Q: An arginine in a loop of the target faces the binder's CDR3. The target is the M23/M37 peptidase/aminotransferase, class III, from Robiginitalea, or possibly one domain of it: MGWHPWVRVPVNRDFRDIRLVKSRILPILDIPYSPEAYRRIQLGGLGPEAYRGYLEGFFRESGARVAYGGYMENRSLYAAYAHFGTTGQAARTLHLGLDLWAPEGTSVRAPKAGRVHSWGNHKSAGDYGPVILMEHETAGGPIHTLYGHLSPDDLRGLRPGRRVRAGEIIGHLGGESDNGGYWPHLHFKVIHDLQGYSGDYPGVTDAGNRAFFERNCPDPALFLGLP

The binder starts as this nanobody: EVQLVESGGGVVQPGRSLRLSCAASGFTFSKYQMHWVRQAPGKGLEWIGNIMNGELKSYNPSLKSLVTISRDDSTNTLYLQMNSLRAEDTAIYYCARERRGSHSYLILDSLDSWGKGTLVTVSS

Here is the predicted structure of the unmutated complex.
């Protein structure tokens, strides 16, 4: 099978402690990896109305099947609704995960074998919606992956410790009514230390905690082998 | 029922230090990020800072050198240490809990439970 030209992204407890493996990277969405199908974008600080228009235009004009981006992107326009004004410089504007935009119902596949750790359904607007966390063993200890904005049906029958094989379907992208009010996309994170969170983990941070979160939540594009 | 009760407020002279406490009950304290927020007379809310599990903290940059937030999960207590107090630090000081699963860029919108506050008056 030569359908996936991507190199497997090494995993470790510290981003600097990478073990390189010559292997194929399995697509996290049920859409084959290719430069034509997957296009990196930047939303920057676009607000809710503007980002939808941007995505509509992007997909119409590019012919891409997946748009992805957002890791450590400053989303300051969301902060423009802040009650802090100029005194709220500690507003959380830094996005901790990678977003992958694709049609509602697109299957999400585990990029690496592991076990279900926990899950939740965070129904507030702007939140994860249905979310699954997996645990993966490495030589340096466990690491975790987080899959947000899924469909509610994906949570049925989950149990802690359930084995999940690489490439196994673990969920489907949820629609706007179920996923926290978003254009359909996957919010994907790699997390070393969950810090006691279960079914959850922070999706954003502020500048003061950037160094910690860059270490604890390394760039998911590297994990997935996306340029 | 979630309850947050601040204490330690009162009248204090400029240049002195003051430690506020917040007693928490009705939830698993150790699993929540906790915040301090203040409101000076006639002013809006001013976020002071927060503390996650363990040692991870974040502060309003304008207050960072003047305050320290800590927590004791064994006693379900949040603390605010304030040093070198000034007249402009006169305010009602609130303890607040951040909801679990928050992805809000807007810190105040992520706070789902508030104490009634404790008044600190810095006056000679």
């Amino acid at each position: 099978m030569g359908w996936h030209p991507w190199v497997r992204v090494p995993v470790n407890r510290d981003f600097r402690d990478i073990r390189l493996v010559k292997s194929r990277i399995l697509p996290i969405l049920d859409i084959p990896y290719s430069p034509e199908a997957y296009r990196r974008i930047q939303l920057g600080g676009l607000g809710p109305e503007a980002y939808r228009g941007y995505l509509e235009g992007f997909f119409r004009e590019s012919g891409a099947r997946v748009a992805y981006g957002g890791y450590m992107e400053n989303r300051s326009l969301y902060a423009a609704y802040a009650h802090f004004g100029t005194t709220g410089q500690a507003a959380r504007t830094l996005h901790l995960g990678l977003d992958l935009w694709a049609p509602e119902g697109t299957s999400v596949r585990a990029p690496k074998a592991g076990r279900v750790h926990s899950w939740g359904n965070h129904k507030s607007a702007g939140d994860y919606g249905p979310v699954i966390l997996m645990e993966h063993e490495t030589a340096g200890g466990p690491i975790h992956t987080l899959y947000g904005h899924l469909s509610p049906d994906d949570l049925r029958g989950l149990r802690p410790g359930r084995r999940v094989r690489a490439g196994e379907i673990i969920g489907h992208l949820g629609g706007e009514s179920d996923n926290g009010g978003y254009w359909p996309h996957l919010h994907f994170k790699v997390i070393h230390d969950l810090q006691g969170y279960s079914g959850d983990y922070p999706g954003v941070t502020d500048a003061g905690n950037r160094a910690f979160f860059e270490r604890n939540c390394p760039d998911p594009a590297l994990f997935l082998g996306l340029p | 029922e979630v309850q947050l009760v601040e204490s330690g407020g009162g009248v204090v002279q400029p240049g002195r230090s003051l430690r506020l406490s917040c007693a928490a009950s009705g939830f698993t304290f150790s699993k929540y990020q906790m915040h301090w927020v203040r409101q000076a007379p006639g002013k809006g809310l001013e976020w002071i800072g927060n503390i996650m599990n363990g040692e991870l903290k974040s502060y309003n940059p304008s207050l960072k050198s003047l305050v320290t937030i800590s927590r004791d999960d064994s006693t379900n207590t949040l603390y605010l240490q304030m040093n070198s107090l000034r007249a402009e630090d006169t305010a009602i000081y609130y303890c607040a809990r951040e909801r679990r699963g928050s992805h809000s860029y807007l810190i105040l919108d992520s706070l789902d439970s508030w104490g009634k506050g404790t008044l600190v008056t810095v006056s000679s």

With both chains numbered sequentially, rather than by an antibody scheme, how do they meet?

A: Every structure and outcome here is computed, and none is measured in an experiment. That arginine, target R92, forms a salt bridge with binder E98, a hydrogen bond with binder Q33 and a backbone pairing with binder Y105. In CDR2, M52 and L56 lean on the target's helical F212/F213 patch.

Q: Binder D109, in CDR3, only grazes target H83. What does D109S do?

A: The mutant scores level with the start, which remains the incumbent, or running best. S109 finds no lasting partner, suggesting that this position contributes little.

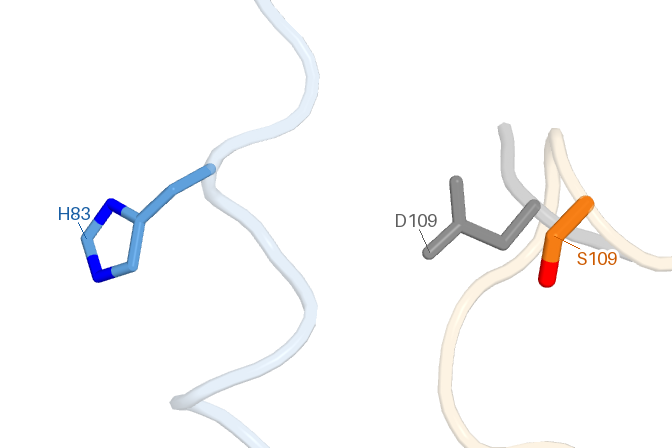
D109S near target H83, with the old side chain gray, the new one orange and the target's residues blue. Each close-up shows one of several predicted models, with close polar atoms joined by dashes; a bond that most other predictions lack is treated as absent in the text.

Q: Binder I107, also in CDR3, rests against target A90, A91 and R92. What about I107P?

A: Predicted affinity is much higher, and this mutant becomes the incumbent. P107 lies against target Q89 and A90. Binder W47 and the L108 backbone also engage Q89, although binder Q33 releases R92. Proline's ring may hold CDR3 in a shape that suits this target loop.

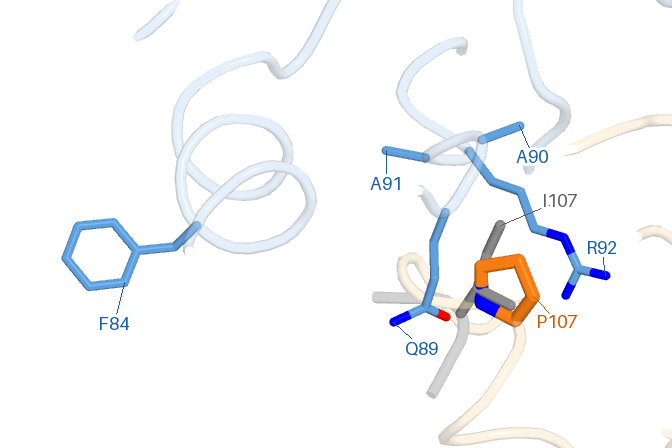
I107P beside target Q89, A90, A91 and R92.

Q: In CDR3, S102 brushes target D127 and D200, while Y105 sits against target Y78, R92 and V204. How do S102P and Y105E fare together?

A: They score below the incumbent. P102 meets target S124, and E105 keeps the backbone pairing with R92 but moves to target S76 and T93. Lost aromatic packing could be the cost, though either substitution may be responsible.

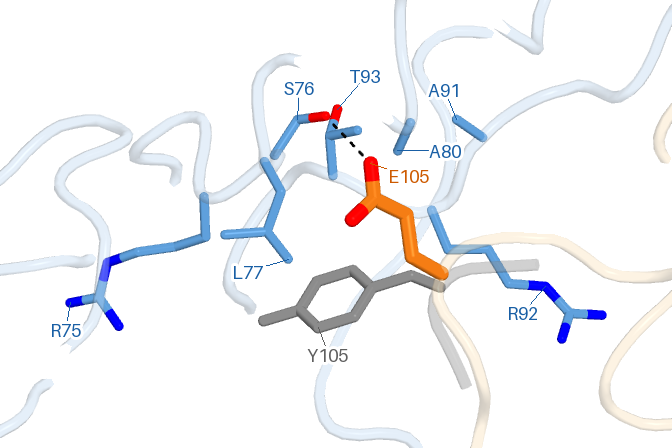
Y105E among target R75, S76, R92 and T93.

Q: Binder L56 touches target F212, and the backbone of CDR3's S104 bonds to target R92. What happens with L56I and S104R?

A: Predicted affinity hardly moves, so the incumbent stays. Both contacts survive, which may explain the tolerance, even though R104 brings a positive charge near R92.

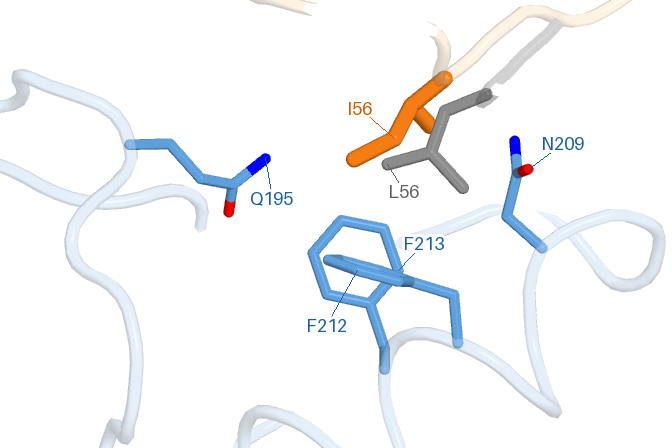
L56I near target N209, F212 and F213.

Q: CDR2's N53 scarcely reaches target Q195. CDR3's H103 bonds to the target's G126 backbone and touches its D127 and G203. What of N53P with H103L?

A: This mutant is predicted to bind more tightly, and both substitutions join I107P in the incumbent. P53 settles on target Y197, which binder R100 leaves. L103 gives up the hydrogen bond but adds target Y128 to its packing. Nonpolar contact with either tyrosine could account for the gain.

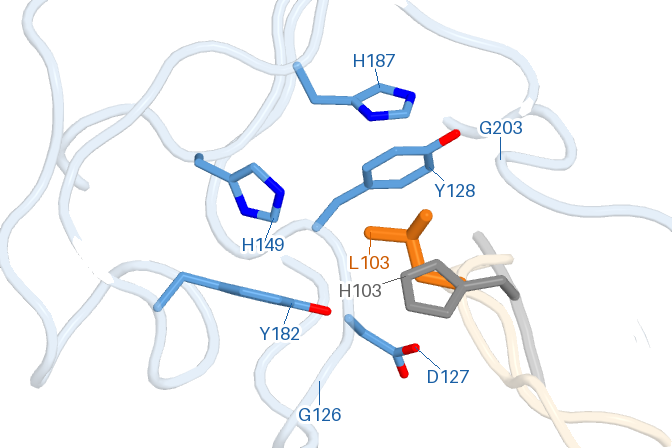
H103L among target G126, D127, Y128 and G203.

Q: Binder L56 now lies against target F212 and F213. What does L56E do?

A: It is predicted to be harmless but no improvement, and is not kept. The binder shifts, with E56 touching target A211 and F212, bonding to the latter's backbone and forming a salt bridge with target R215. These gains may offset the Y197 contacts that binder Q33 and P53 lose.

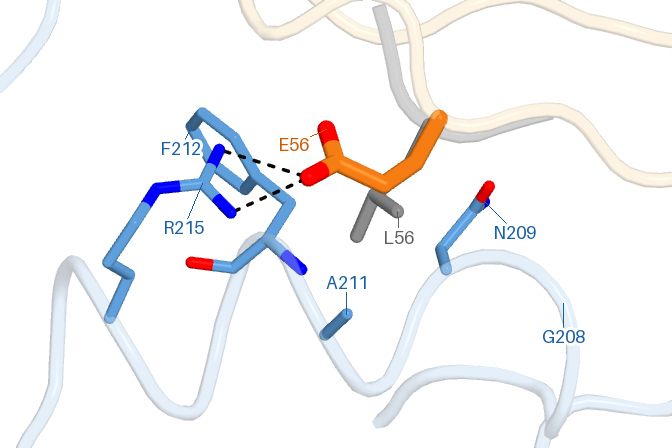
L56E near target A211, F212 and R215, with the old binder laid onto the new pose.

Q: CDR2's S58 hydrogen-bonds to target D206 and N209. Binder S102 now bonds to target D200 and the G203 backbone, and touches P202. How about S58Y with S102Y?

A: Predicted affinity is much lower. Y58 trades its hydrogen bonds for packing, while Y102 leaves D200 and reaches target Y78, H95, Y128 and H187. Despite the new contacts, bulky rings may fit poorly where a small hydroxyl serves, at either position or both.

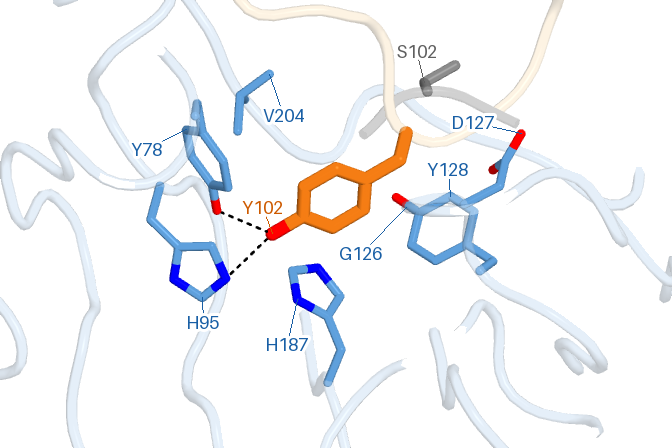
S102Y among target Y78, H95, Y128 and H187.

Q: CDR3's R99 bonds to target S124 and forms a salt bridge with target D127, and binder P107 touches target Q89. What follows from R99H and P107E?

A: By the model, this mutant is far less likely to bind. It cannot be placed reliably on the target, so there are no new contacts to interpret. Removing arginine's charge and proline's rigidity could each contribute.

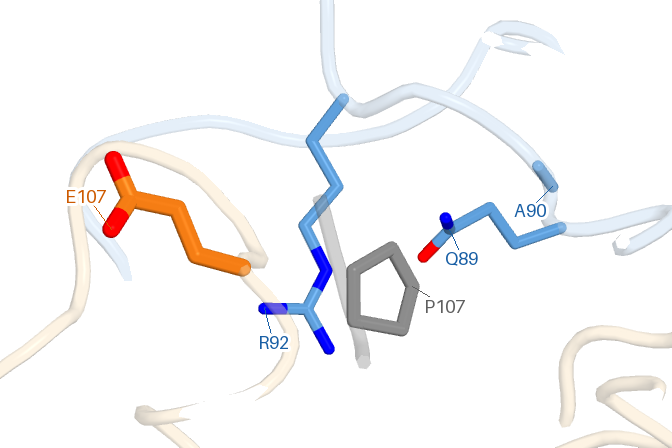
P107E near target Q89, A90 and R92, with the mutant laid onto the earlier design's pose.

Q: In CDR3, Y105 contacts target Y78, A79 and V204, and L106 contacts target A82, Q89 and A91. What about Y105D with L106N?

A: The pair is predicted to be harmful. The backbone pairing with R92 persists, but both new residues meet target Y81 in place of the old packing partners. This partly helical surface probably prefers larger, less polar side chains.

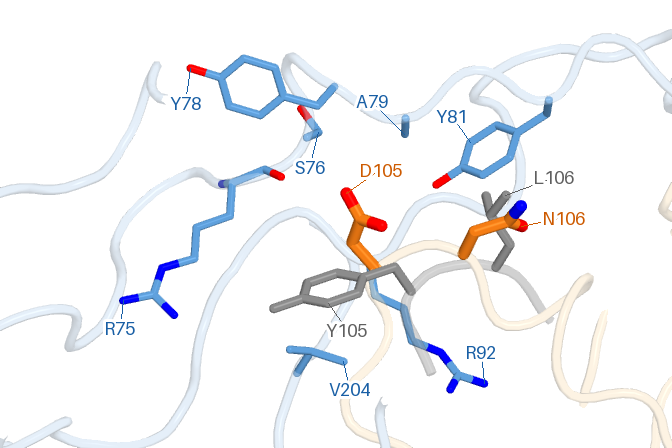
Y105D and L106N near target Y78, Y81, R92 and V204.

Q: Binder S104 holds target R92 through its backbone. What does S104E do?

A: It scores far below the incumbent. E104 hydrogen-bonds to target H95, H149 and H187 but comes close to the target's D99, and binder L103 loses target Y128 and G203. Repulsion between the acids and disturbed loop packing may outweigh the new bonds.

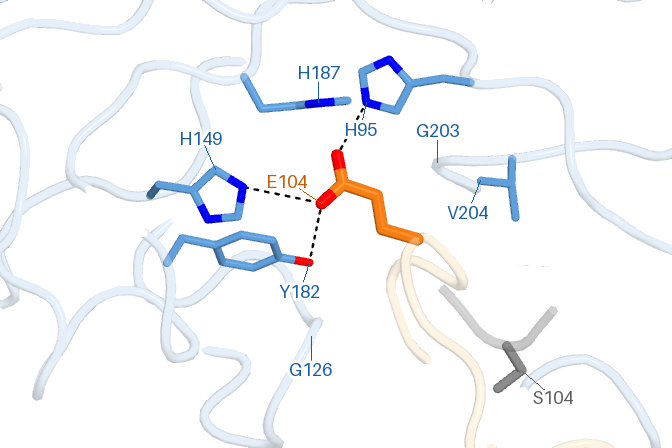
S104E near target H95, H149 and H187, with the old binder laid onto the new pose.

Q: Binder M52 nestles among target Y197, P202 and F213, and binder L106 still meets target A82, Q89 and A91. And M52E with L106N?

A: This mutant is predicted to bind much more weakly. The pose changes, neither new residue holds a stable contact, and binder P107 and L108 let go of Q89. Polar groups seem poor replacements for these hydrophobic ones, though their separate effects are unknown.

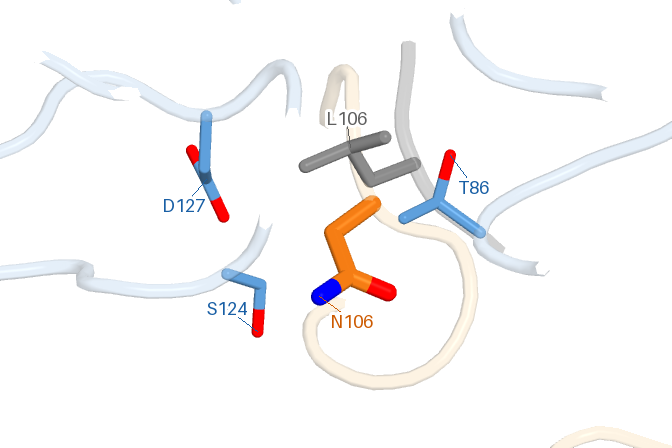
L106N with target T86, S124 and D127, the old binder laid onto the new pose.

Q: With binder M52 in that same niche and L56 on target F212 and F213, how do M52W and L56V fare?

A: They score far below the incumbent. W52 keeps P202 and F213 but loses Y197, V56 touches target N209 and F212, and binder Y105 leaves target Y78 and A79. Both replacements are hydrophobic, so shape probably matters too.

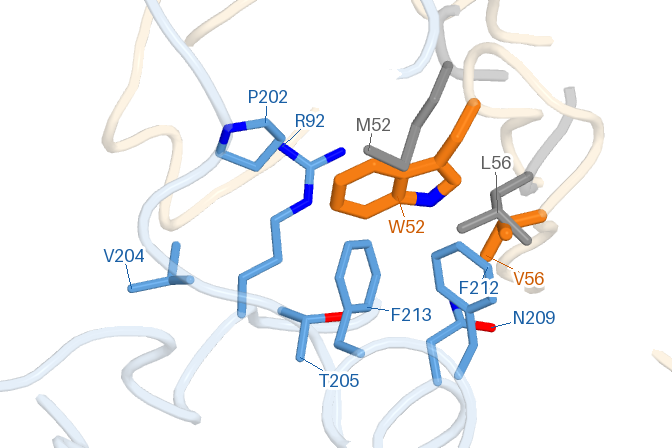
M52W and L56V beside target P202, N209, F212 and F213.

Q: Binder S102 has its contacts with target D200, P202 and G203. What does S102R do alone?

A: Predicted affinity is lower. R102 bonds to target H95 and Y182, but abandons D200 and approaches the like charge of target R75. As with the proline and tyrosine mutants, the result is consistent with a preference for a small polar residue here.

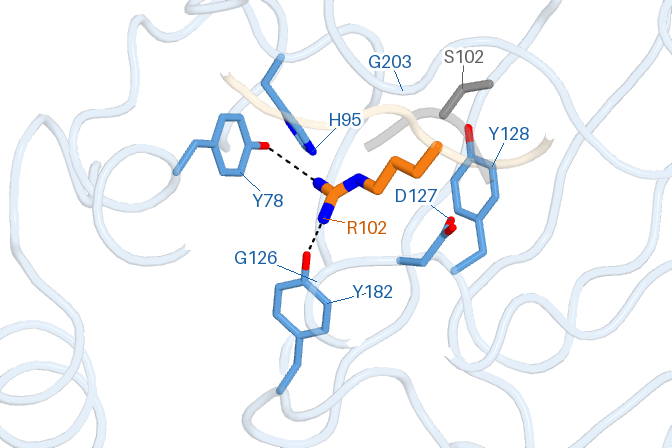
S102R among target H95, D127, Y128 and Y182.

Q: Binder R99 engages target S124 and D127. What about R99F?

A: The substitution is predicted to be harmful. F99 has no persistent partner, and binder L106 slips off target A82. The likely reason is that phenylalanine supplies neither the hydrogen bond nor the salt bridge.

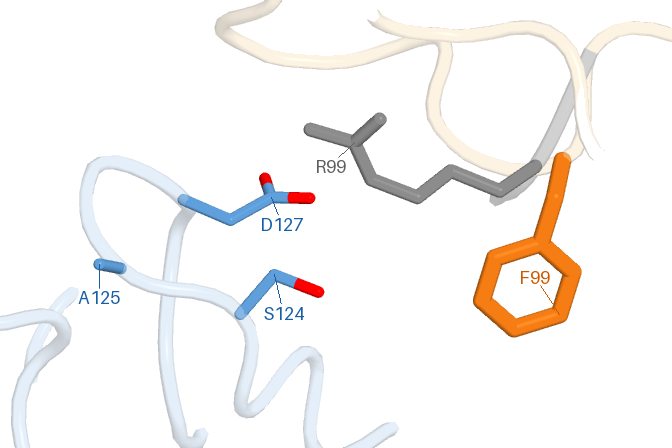
R99F near target S124, A125 and D127.

Q: Binder P53 rests on target Y197, with R99 still on S124 and D127. How does P53F with R99Y compare?

A: It is less likely to bind, by the model. F53 lies against target Q195 instead, and Y99 only skims the arginine's partners. The missing salt bridge may suffice to explain this, leaving the effect of F53 uncertain.

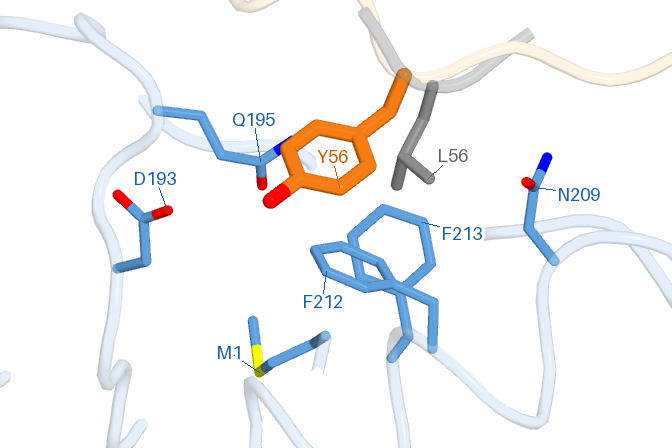
L56Y near target N209, F212 and F213.

Q: Returning to binder L56, on target F212 and F213, what if L56Y accompanies H35W, at a CDR1 position that hardly reaches target R92?

A: That mutant, which in order comes between R99F and the P53F pair, scores far below the same incumbent. No dependable pose emerges, so contacts cannot explain it. Crowding by either larger ring is possible.

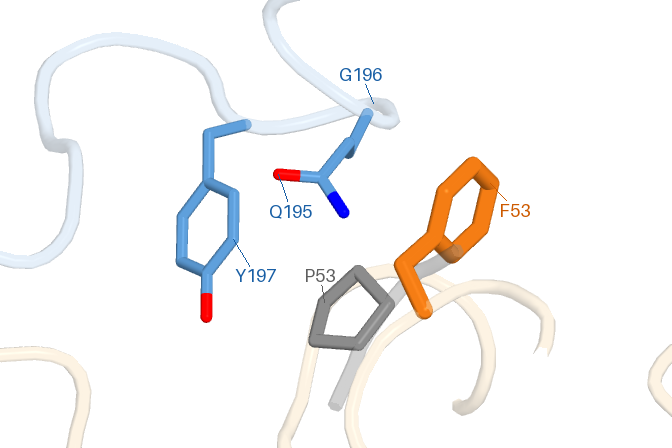
P53F beside target Q195, G196 and Y197.

Q: In CDR2, P53 touches target Y197 and G54 just brushes target Q195. What do P53L and G54A do?

A: The mutant is predicted to bind more tightly and becomes the incumbent. L53 covers target G196 and Y197, A54 meets Q195, and binder K31 bonds to the G196 backbone. Modest added nonpolar bulk may fit this loop more closely, though neither substitution can take sole credit.

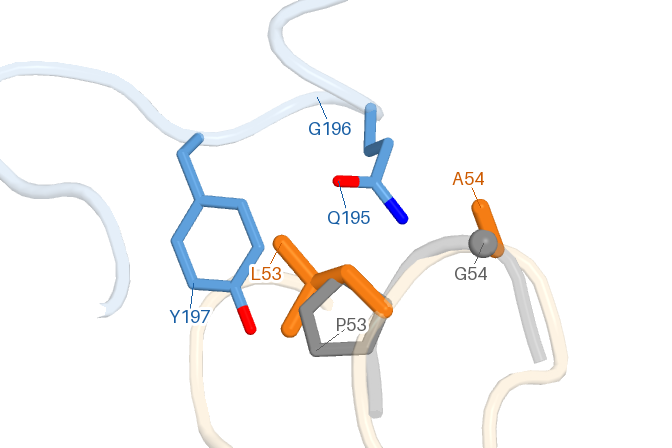
P53L and G54A beside target Q195, G196 and Y197.

Q: Which design is best overall?

A: This incumbent, which carries N53L, G54A, H103L and I107P. It scores far above the start and has a confidently predicted interface: EVQLVESGGGVVQPGRSLRLSCAASGFTFSKYQMHWVRQAPGKGLEWIGNIMLAELKSYNPSLKSLVTISRDDSTNTLYLQMNSLRAEDTAIYYCARERRGSLSYLPLDSLDSWGKGTLVTVSS

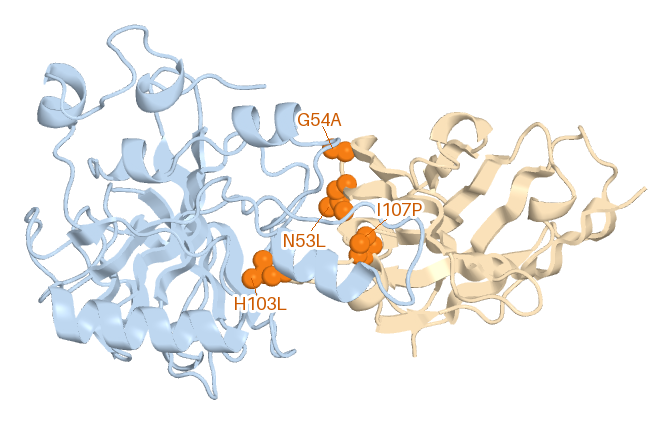
The whole final complex, with the target pale blue, the binder pale orange and side chains that differ from the start as orange spheres.

Q: What does this target want from a binder?

A: Most clearly, the predictions favor proline at binder position 107, against target Q89 and A90. They also favor aliphatic residues at 53 and 54 along target Q195 to Y197, and leucine at 103 against target Y128, though that evidence comes from paired substitutions. Binder M52, Y105 and L106 appear worth keeping for their hydrophobic packing, while position 56 tolerates isoleucine or glutamate.

Around that packing, they favor complementary polar groups: binder E98 opposite target R92, binder R99 and R100 opposite target D127 and D200, and binder S58 bonding to target D206 and N209. In the binder, they argue against aromatic rings at 99, large residues at 102, glutamate at 104 and probably acids at 105. New contacts alone are a poor guide, since the mutants that reach toward target H95 from 102 or 104 give up existing contacts and all have lower predicted affinity.